Biochemist: Our target is an isochorismatase-like domain-containing protein from Actinomycetes, and we start from a 92-residue minibinder.

Target: MRAALLIVDMQEMLVPLVWRGEELAARIAALARKARENGVPVIALRQIGAPGTDFDPESPGTRVSALLGLEPVDVVVDKTATDSFYRTGLAGLLVDRAVDTVVLTGLATDYCVDATARSAQSHGLDVVLVADGHAPSSDGDPTTGLTAEQVVARHNLLLSTAIHPGGRLRVLPSAEVEFTGP

Starting binder: GKRYPDNETAYNMAFHFRLQLLAAMEQIEELYKKGHKGNPELQELYKQADALYKIADEYLKHPRELSISSKTLLKSKHVVKKAQKAIKKYSQ

Structure prediction before any mutation:
């Protein structure tokens, strides 16, 4: 296994908008330190938008959250879609580093994390979805009656049991993630 | 020329907060029917939810021509949480 840690959309303006976002940031920061200590690339995905909006690449709110403790060696990739691979350099970056497995964290469970997990498998990558390393953008969904906790649990189950010919997806709690080479 | 939706994350959050703001207003309206119409806490929360709902709703109708601020999104989250607590309090 040659892994990379992916951190999706953990940005200054977005972390406060998600379920227990600071606790999530702390868990992801700990994973990022562990990945770096083991020579595993840490790649943060940054959602950007139009100039003059709060999602302008120059806006302070688009910066990866300081809570993540990113280091100069870590990589930031900008994206404009939920799928982190769509019209970005992410696939090329992973190929260049001979990555075969992505360890996936970030926000939101049911949007960018979901889309990125499925797209990674379509790119021939195995996925480790960190069970407690992602969160949705709300405490609940009044339309379906699901709590944020239930949204997380539902996606962990669904993504880990669905068959995908391009790659396998497993779910591990953050404490059980190992960053070892092949 | 062709324009992409500039921020699917902001759009999705605005969509979800609009739903939650509307649900909160409807629940406060049910409390009004149960004799809470004079309650100043519920009246203020309803007013705040309605204002934020209208901003999110307008953005969602024109997401390529308008933007929604991070402050509006965060305020929507806070108003929804306060409203949910107040609804629970006065539903007992």
């Amino acid at each position: 296994m040659r892994a990379a840690l992916l951190i999706v959309d953990m940005q200054e303006m977005l972390v406060p908008l998600v379920w227990r976002g600071e606790e999530l940031a702390a868990r992801i920061a700990a994973l990022a330190r562990k990945a770096r200590e083991n020579g595993v690339p840490v790649i943060a995905l940054r959602q950007i938008g139009a100039p003059g909006t709060d999602f302008d690449p120059e806006s302070p709110g688009t910066r990866v959250s300081a809570l993540l403790g990113l280091e100069p060696v870590d990589v930031v990739v900008d994206k404009t879609a939920t799928d982190s691979f769509y019209r970005t350099g992410l696939a090329g970056l992973l190929v260049d580093r001979a990555v075969d497995t992505v360890v996936l964290t970030g926000l939101a469970t049911d949007y960018c994390v979901d889309a990125t997990a499925r797209s990674a498998q379509s790119h021939g990558l195995d996925v480790v979805l960190v069970a407690d390393g992602h969160a949705p953008s709300s405490d609940g969904d009044p339309t379906t009656g699901l709590t944020a906790e239930q949204v997380v649990a539902r996606h962990n189950l669904l993504l880990s049991t669905a068959i995908h010919p391009g790659g396998r997806l497993r779910v591990l709690p953050s404490a059980e993630v190992e960053f070892t080479g092949p | 020329g062709k324009r992409y939706p500039d921020n699917e994350t902001a759009y999705n959050m605005a969509f979800h907060f609009r739903l939650q703001l509307l649900a909160a207003m409807e629940q406060i309206e049910e409390l009004y029917k149960k004799g809470h119409k004079g309650n100043p806490e519920l009246q203020e929360l309803y007013k705040q939810a309605d204002a934020l709902y209208k901003i999110a709703d307008e953005y969602l109708k024109h997401p390529r021509e308008l933007s929604i601020s991070s402050k509006t999104l965060l305020k929507s989250k806070h108003v929804v949480k306060k409203a949910q607590k107040a609804i629970k309090k006065y539903s007992q």

What does the site look like?

Structural biologist: It is mostly loops, with hydrophobic side chains such as the target's L14, L17 and F55 among polar ones such as Q47, D54 and T82. Every structure here, and every verdict on binding, is computed rather than measured.

Biochemist: Does M13F in the binder push its affinity up or down?

Structural biologist: Up, by a large predicted margin. The methionine in helix 1 rests against the target's L14, L17 and S137. Phenylalanine keeps those partners and reaches V18 too, so the broad ring probably fills this hydrophobic patch better. Although binder E8 loses a hydrogen bond to target T82, this becomes the parent sequence, our basis for comparison.

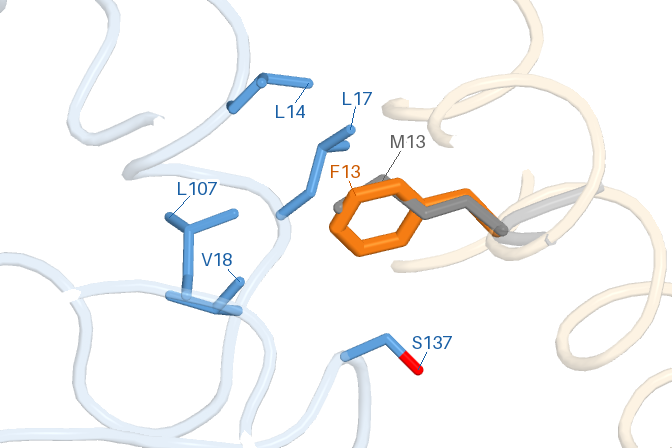
M13F is shown with the old side chain gray, the new one orange, and target L14, L17, V18, L107 and S137 blue. Dashes in these pictures mark polar contacts in a single prediction; the discussion ignores those that don't recur across predictions.

Biochemist: Are D6I and L19N together likely to make the binder stickier?

Structural biologist: Yes, it is predicted to be stickier, and both carry forward. Loop position 6 has no lasting target contact either way. In helix 1, L19 only grazes the target's P142 and T143, whereas asparagine hydrogen-bonds to D141 and T143 and lies against D141 and P142. Binder Y4, T9 and H16 also gain contacts. A polar group may suit this loop, but neither substitution is tested alone.

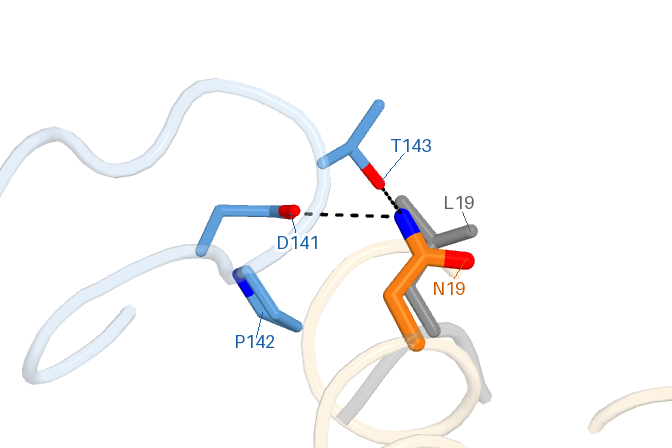
L19N is shown with target D141, P142 and T143.

Biochemist: Is the A10M design worse at binding than the parent sequence?

Structural biologist: Yes, it is predicted to be worse, so alanine stays. Either side chain meets target F55 from helix 1, but with methionine, binder Y4 loses touch with target T53. The extra length may shift the neighboring contacts.

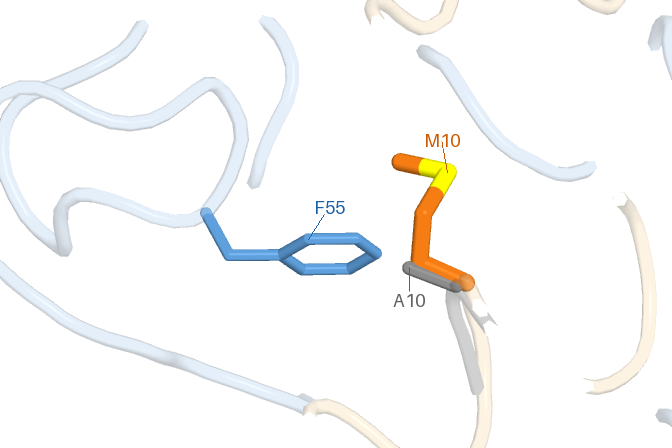
A10M is shown with target F55.

Biochemist: Which way does A10I move affinity?

Structural biologist: Down, in the prediction, and it is dropped. Isoleucine also meets target F55, but binder F13 loses target V18. I infer that position 10 has little room beyond a methyl group.

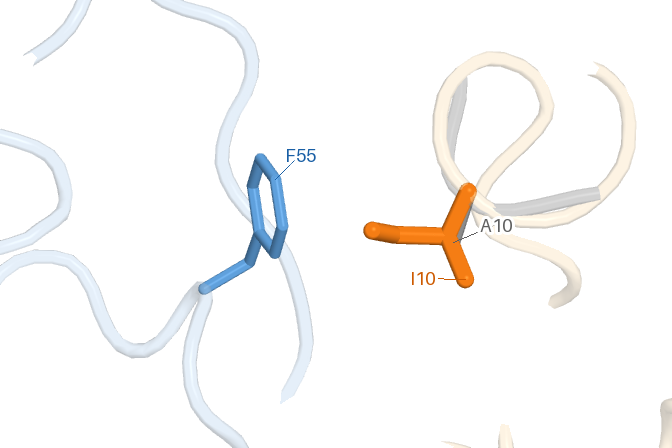
A10I is shown with target F55.

Biochemist: Would E8P with I28M make the binder stickier?

Structural biologist: Yes, that is the prediction, and both join the parent sequence. Near the start of helix 1, E8 touches target T82 and hydrogen-bonds to its backbone. Proline instead nestles against the target's T80, A81 and T82, and its rigid ring often suits a helix's first turn. Position 28, further along, makes no stable contact before or after, and binder N19 loses its hydrogen bond to target D141. Proline is the plausible contributor, though the pairing leaves that open.

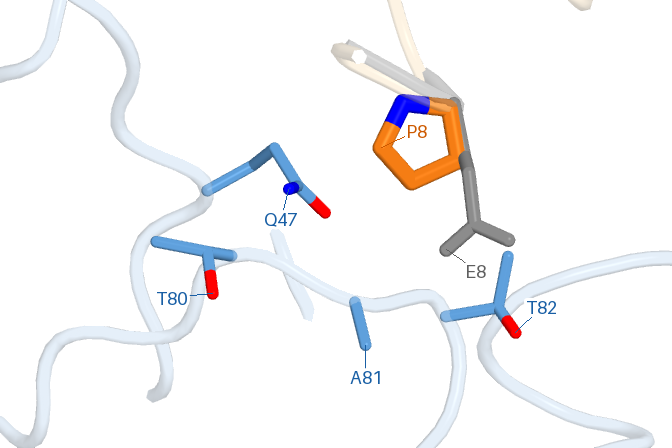
E8P is shown with target Q47, T80, A81 and T82.

Biochemist: Does the design with I6Q and N12W bind worse than the parent sequence?

Structural biologist: Yes, far worse as modelled, so neither is kept. Position 6 gives up a faint touch on target T80. In helix 1, N12 lies against target Y111, and tryptophan extends to A108, P136 and S137 as well. Binder P8 and Q20 gain contacts, but binder H16 loses its hydrogen bond and packing with Y111, and binder S67 leaves target T53. The bulky ring may displace H16, though I6Q could share the blame.

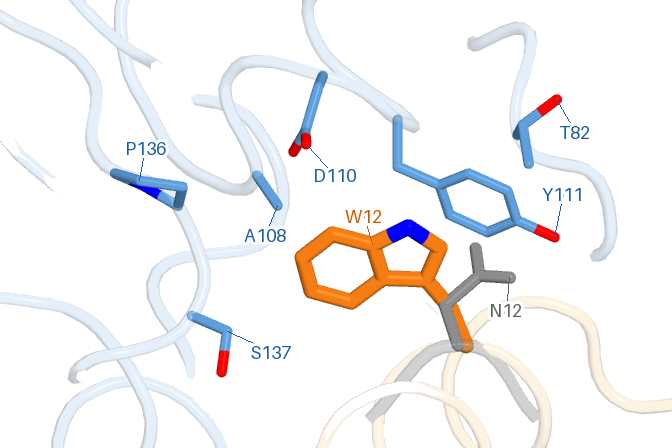
N12W is shown with target T82, A108, D110, Y111, P136 and S137.

Biochemist: Do P8E and L52F raise or lower affinity?

Structural biologist: They lower the computed affinity, and the parent sequence stands. Glutamate hydrogen-bonds to target T82 but gives up proline's contact with T80 and A81, while binder N19 regains its bond to target D141. Position 52, in helix 2, has no steady contact with either side chain. This suggests that proline's fit outweighs those hydrogen bonds, although L52F might affect the fold.

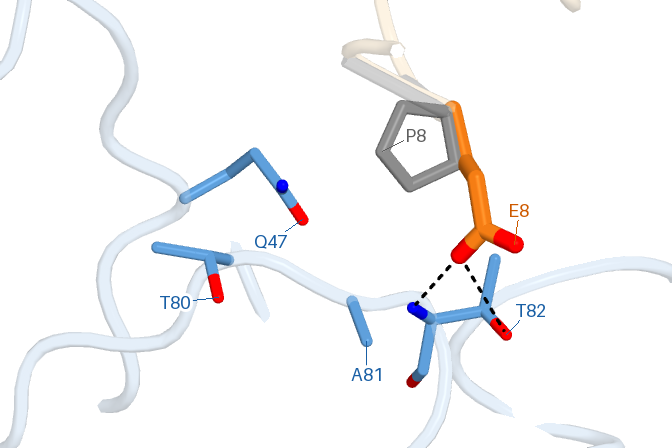
P8E is shown with target Q47, T80, A81 and T82.

Biochemist: Is the binder likely to be stickier with P8L and F17Q?

Structural biologist: No, it is expected to be less sticky, so both are set aside. Leucine keeps the target's A81 and T82 but misses T80. In helix 1, F17 leans on target L17, a hydrophobic contact that glutamine loses. Binder Q20 also loses its hydrogen bond to the backbone of target G140. Either substitution could be responsible.

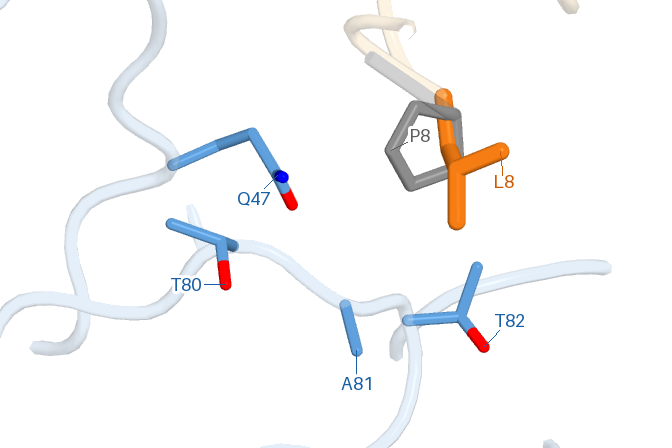
P8L is shown with target Q47, T80, A81 and T82.

Biochemist: Is the S69N design a worse binder?

Structural biologist: No, it is predicted to be about equivalent, and serine stays. Both small polar residues merely brush target D54 from a binder loop. Neighboring binder S70 loses its packing against D54, at no evident cost.

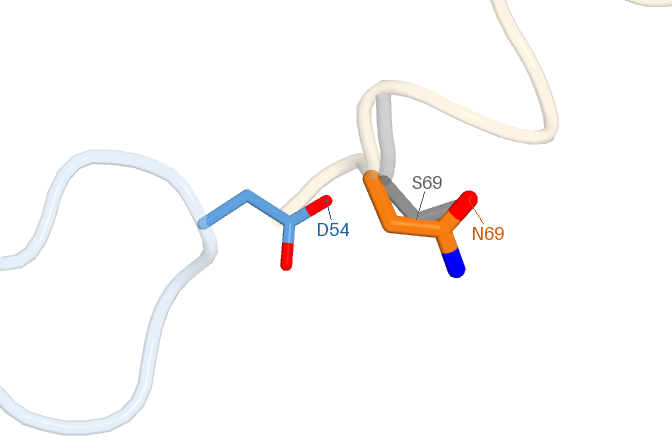
S69N is shown with target D54.

Biochemist: Where do N7F and Q20S take affinity?

Structural biologist: Far down, by the prediction, and neither carries forward. In the loop before helix 1, N7 touches target F55, and phenylalanine adds Q47, I48 and G49, although binder T9 loses F55. In helix 1, Q20 hydrogen-bonds to the target's G140 backbone and rests on P142, while serine scarcely reaches either. The cause could be lost reach at 20, crowding at 7, or both.

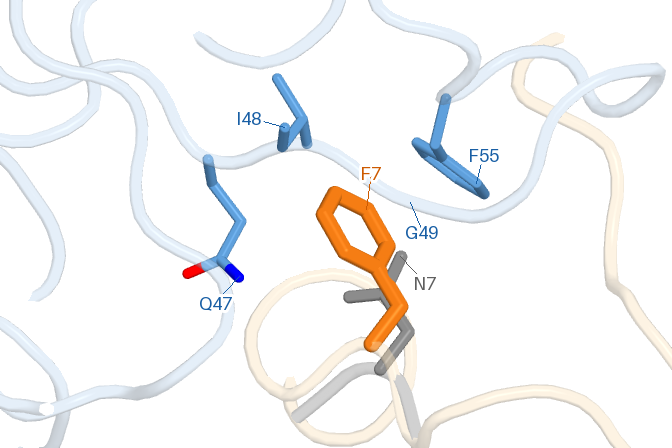
N7F is shown with target Q47, I48, G49 and F55.

Biochemist: Should M28I with H36L make it stickier?

Structural biologist: No, modelled binding is about unchanged, so we keep the parent sequence. Neither position 28 in helix 1 nor loop position 36 engages the target steadily, before or after. That hints that proline mattered more than methionine when E8P and I28M came together.

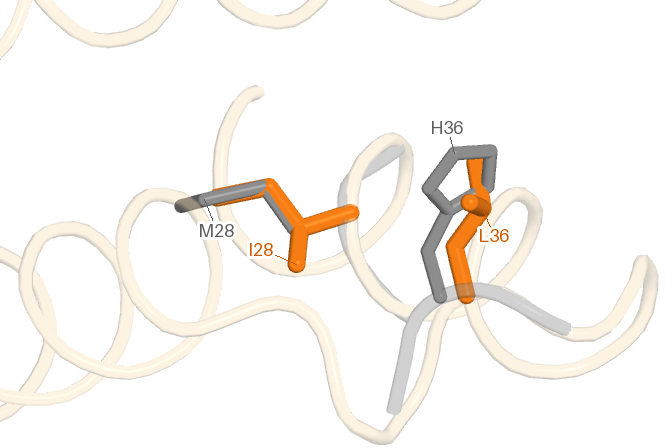
M28I and H36L are shown, with no target residue near enough to draw.

Biochemist: Does N19E leave the binder worse off?

Structural biologist: No, predicted binding is much the same, and asparagine remains. In the current parent sequence, N19 only skims the target's P142 and T143, as does glutamate. The added charge probably has little to act on.

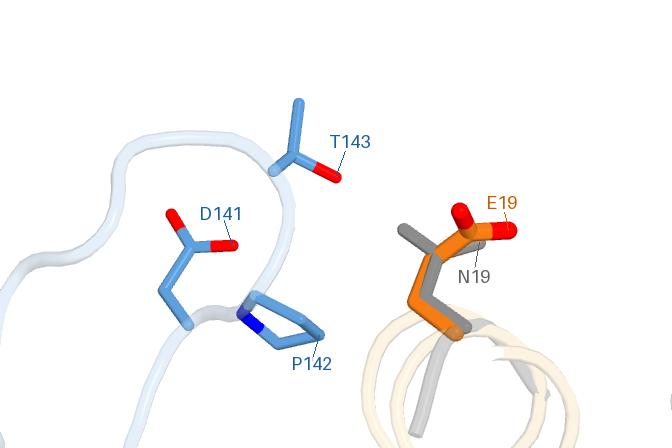
N19E is shown with target D141, P142 and T143.

Biochemist: With P8 and M28 now in the binder, does A10I push affinity up or down?

Structural biologist: Down again in the model, so alanine is retained. Isoleucine still touches target F55, but binder N7 and T9 both lose that ring, and binder F13 loses target V18. Bulk here seems to pry the neighbors away.

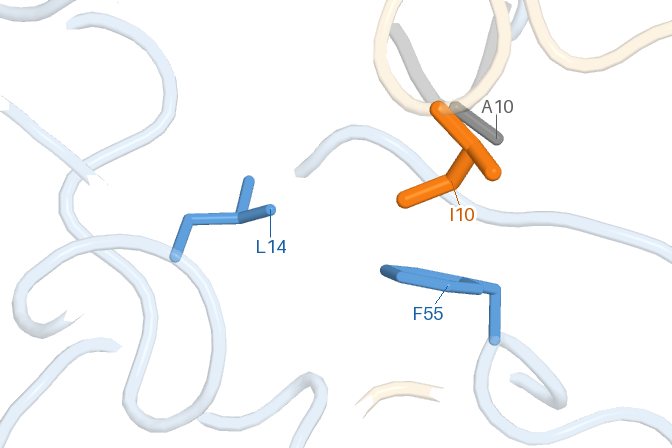
A10I is shown with target L14 and F55.

Biochemist: Is N7S likely to make the binder stickier?

Structural biologist: No, it is predicted to be less sticky and is not kept. Asparagine sits against target F55, which the shorter serine hardly reaches. Binder F17 also loses target L17. Renewed contact between binder N19 and target D141 apparently does not compensate.

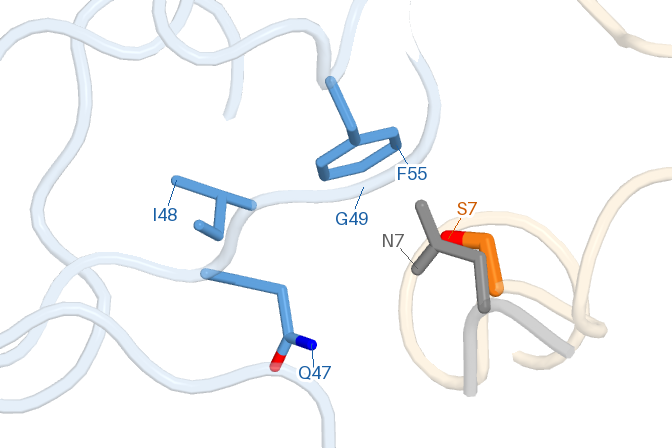
N7S is shown with target Q47, I48, G49 and F55.

Biochemist: Is the design with P8Y and F13Y worse than the parent sequence?

Structural biologist: Yes, its computed binding is far worse, and both are rejected. Tyrosine at 8 only grazes the target's T80, A81 and T82, where proline sits closely. Tyrosine at 13 keeps the target's L14, L17, V18 and S137 but loses L107, which F13 reaches in this parent sequence. Its hydroxyl may be unwelcome in a hydrophobic patch, but the effects cannot be separated.

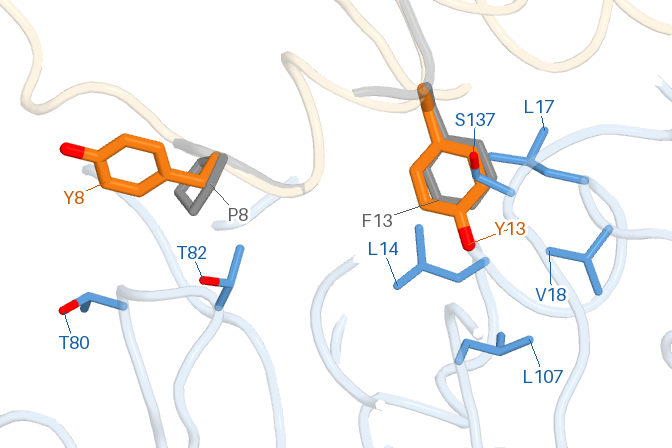
F13Y and P8Y are shown with target L14, L17, V18, T80, T82, L107 and S137.

Biochemist: Which design is best overall?

Structural biologist: The one carrying D6I, E8P, M13F, L19N and I28M. It is predicted to bind far better than the start, with a confidently modelled interface.

Final binder: GKRYPINPTAYNFAFHFRNQLLAAMEQMEELYKKGHKGNPELQELYKQADALYKIADEYLKHPRELSISSKTLLKSKHVVKKAQKAIKKYSQ

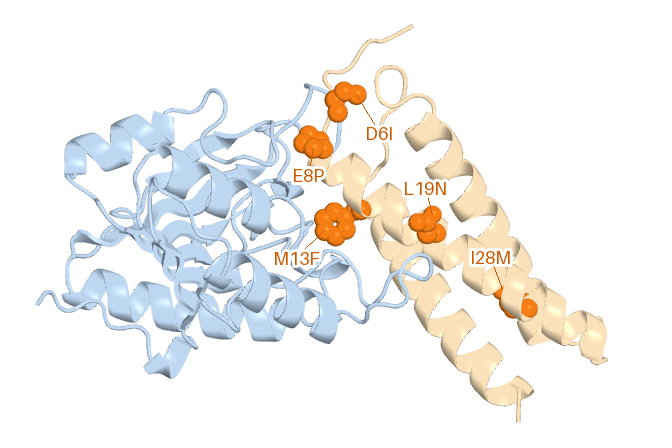
The whole final complex is shown with the target pale blue, the binder pale orange, and side chains that differ from the start as orange spheres.

Biochemist: So what does this target want from a binder?

Structural biologist: The predictions most clearly favor phenylalanine at binder position 13, against the target's L14, L17, V18 and L107. They also favor small alanine at 10 and asparagine at 7 beside target F55. Paired substitutions point, less certainly, to proline at 8 against target T80 to T82, a hydrophobic residue at 17, and glutamine at 20 reaching the target's G140 backbone.

Other modelled supports are never substituted: binder T9, H16 and S70 hydrogen-bond to target Q47, Y111 and D54 respectively, while binder L73, L74 and K77 cover target L17.

The predictions argue against bulk at 10 and serine at 7, and more tentatively against tryptophan at 12, phenylalanine at 7 and tyrosine at 8 or 13. They favor a larger side chain where it fills hydrophobic space and leaves the surrounding interface largely in place.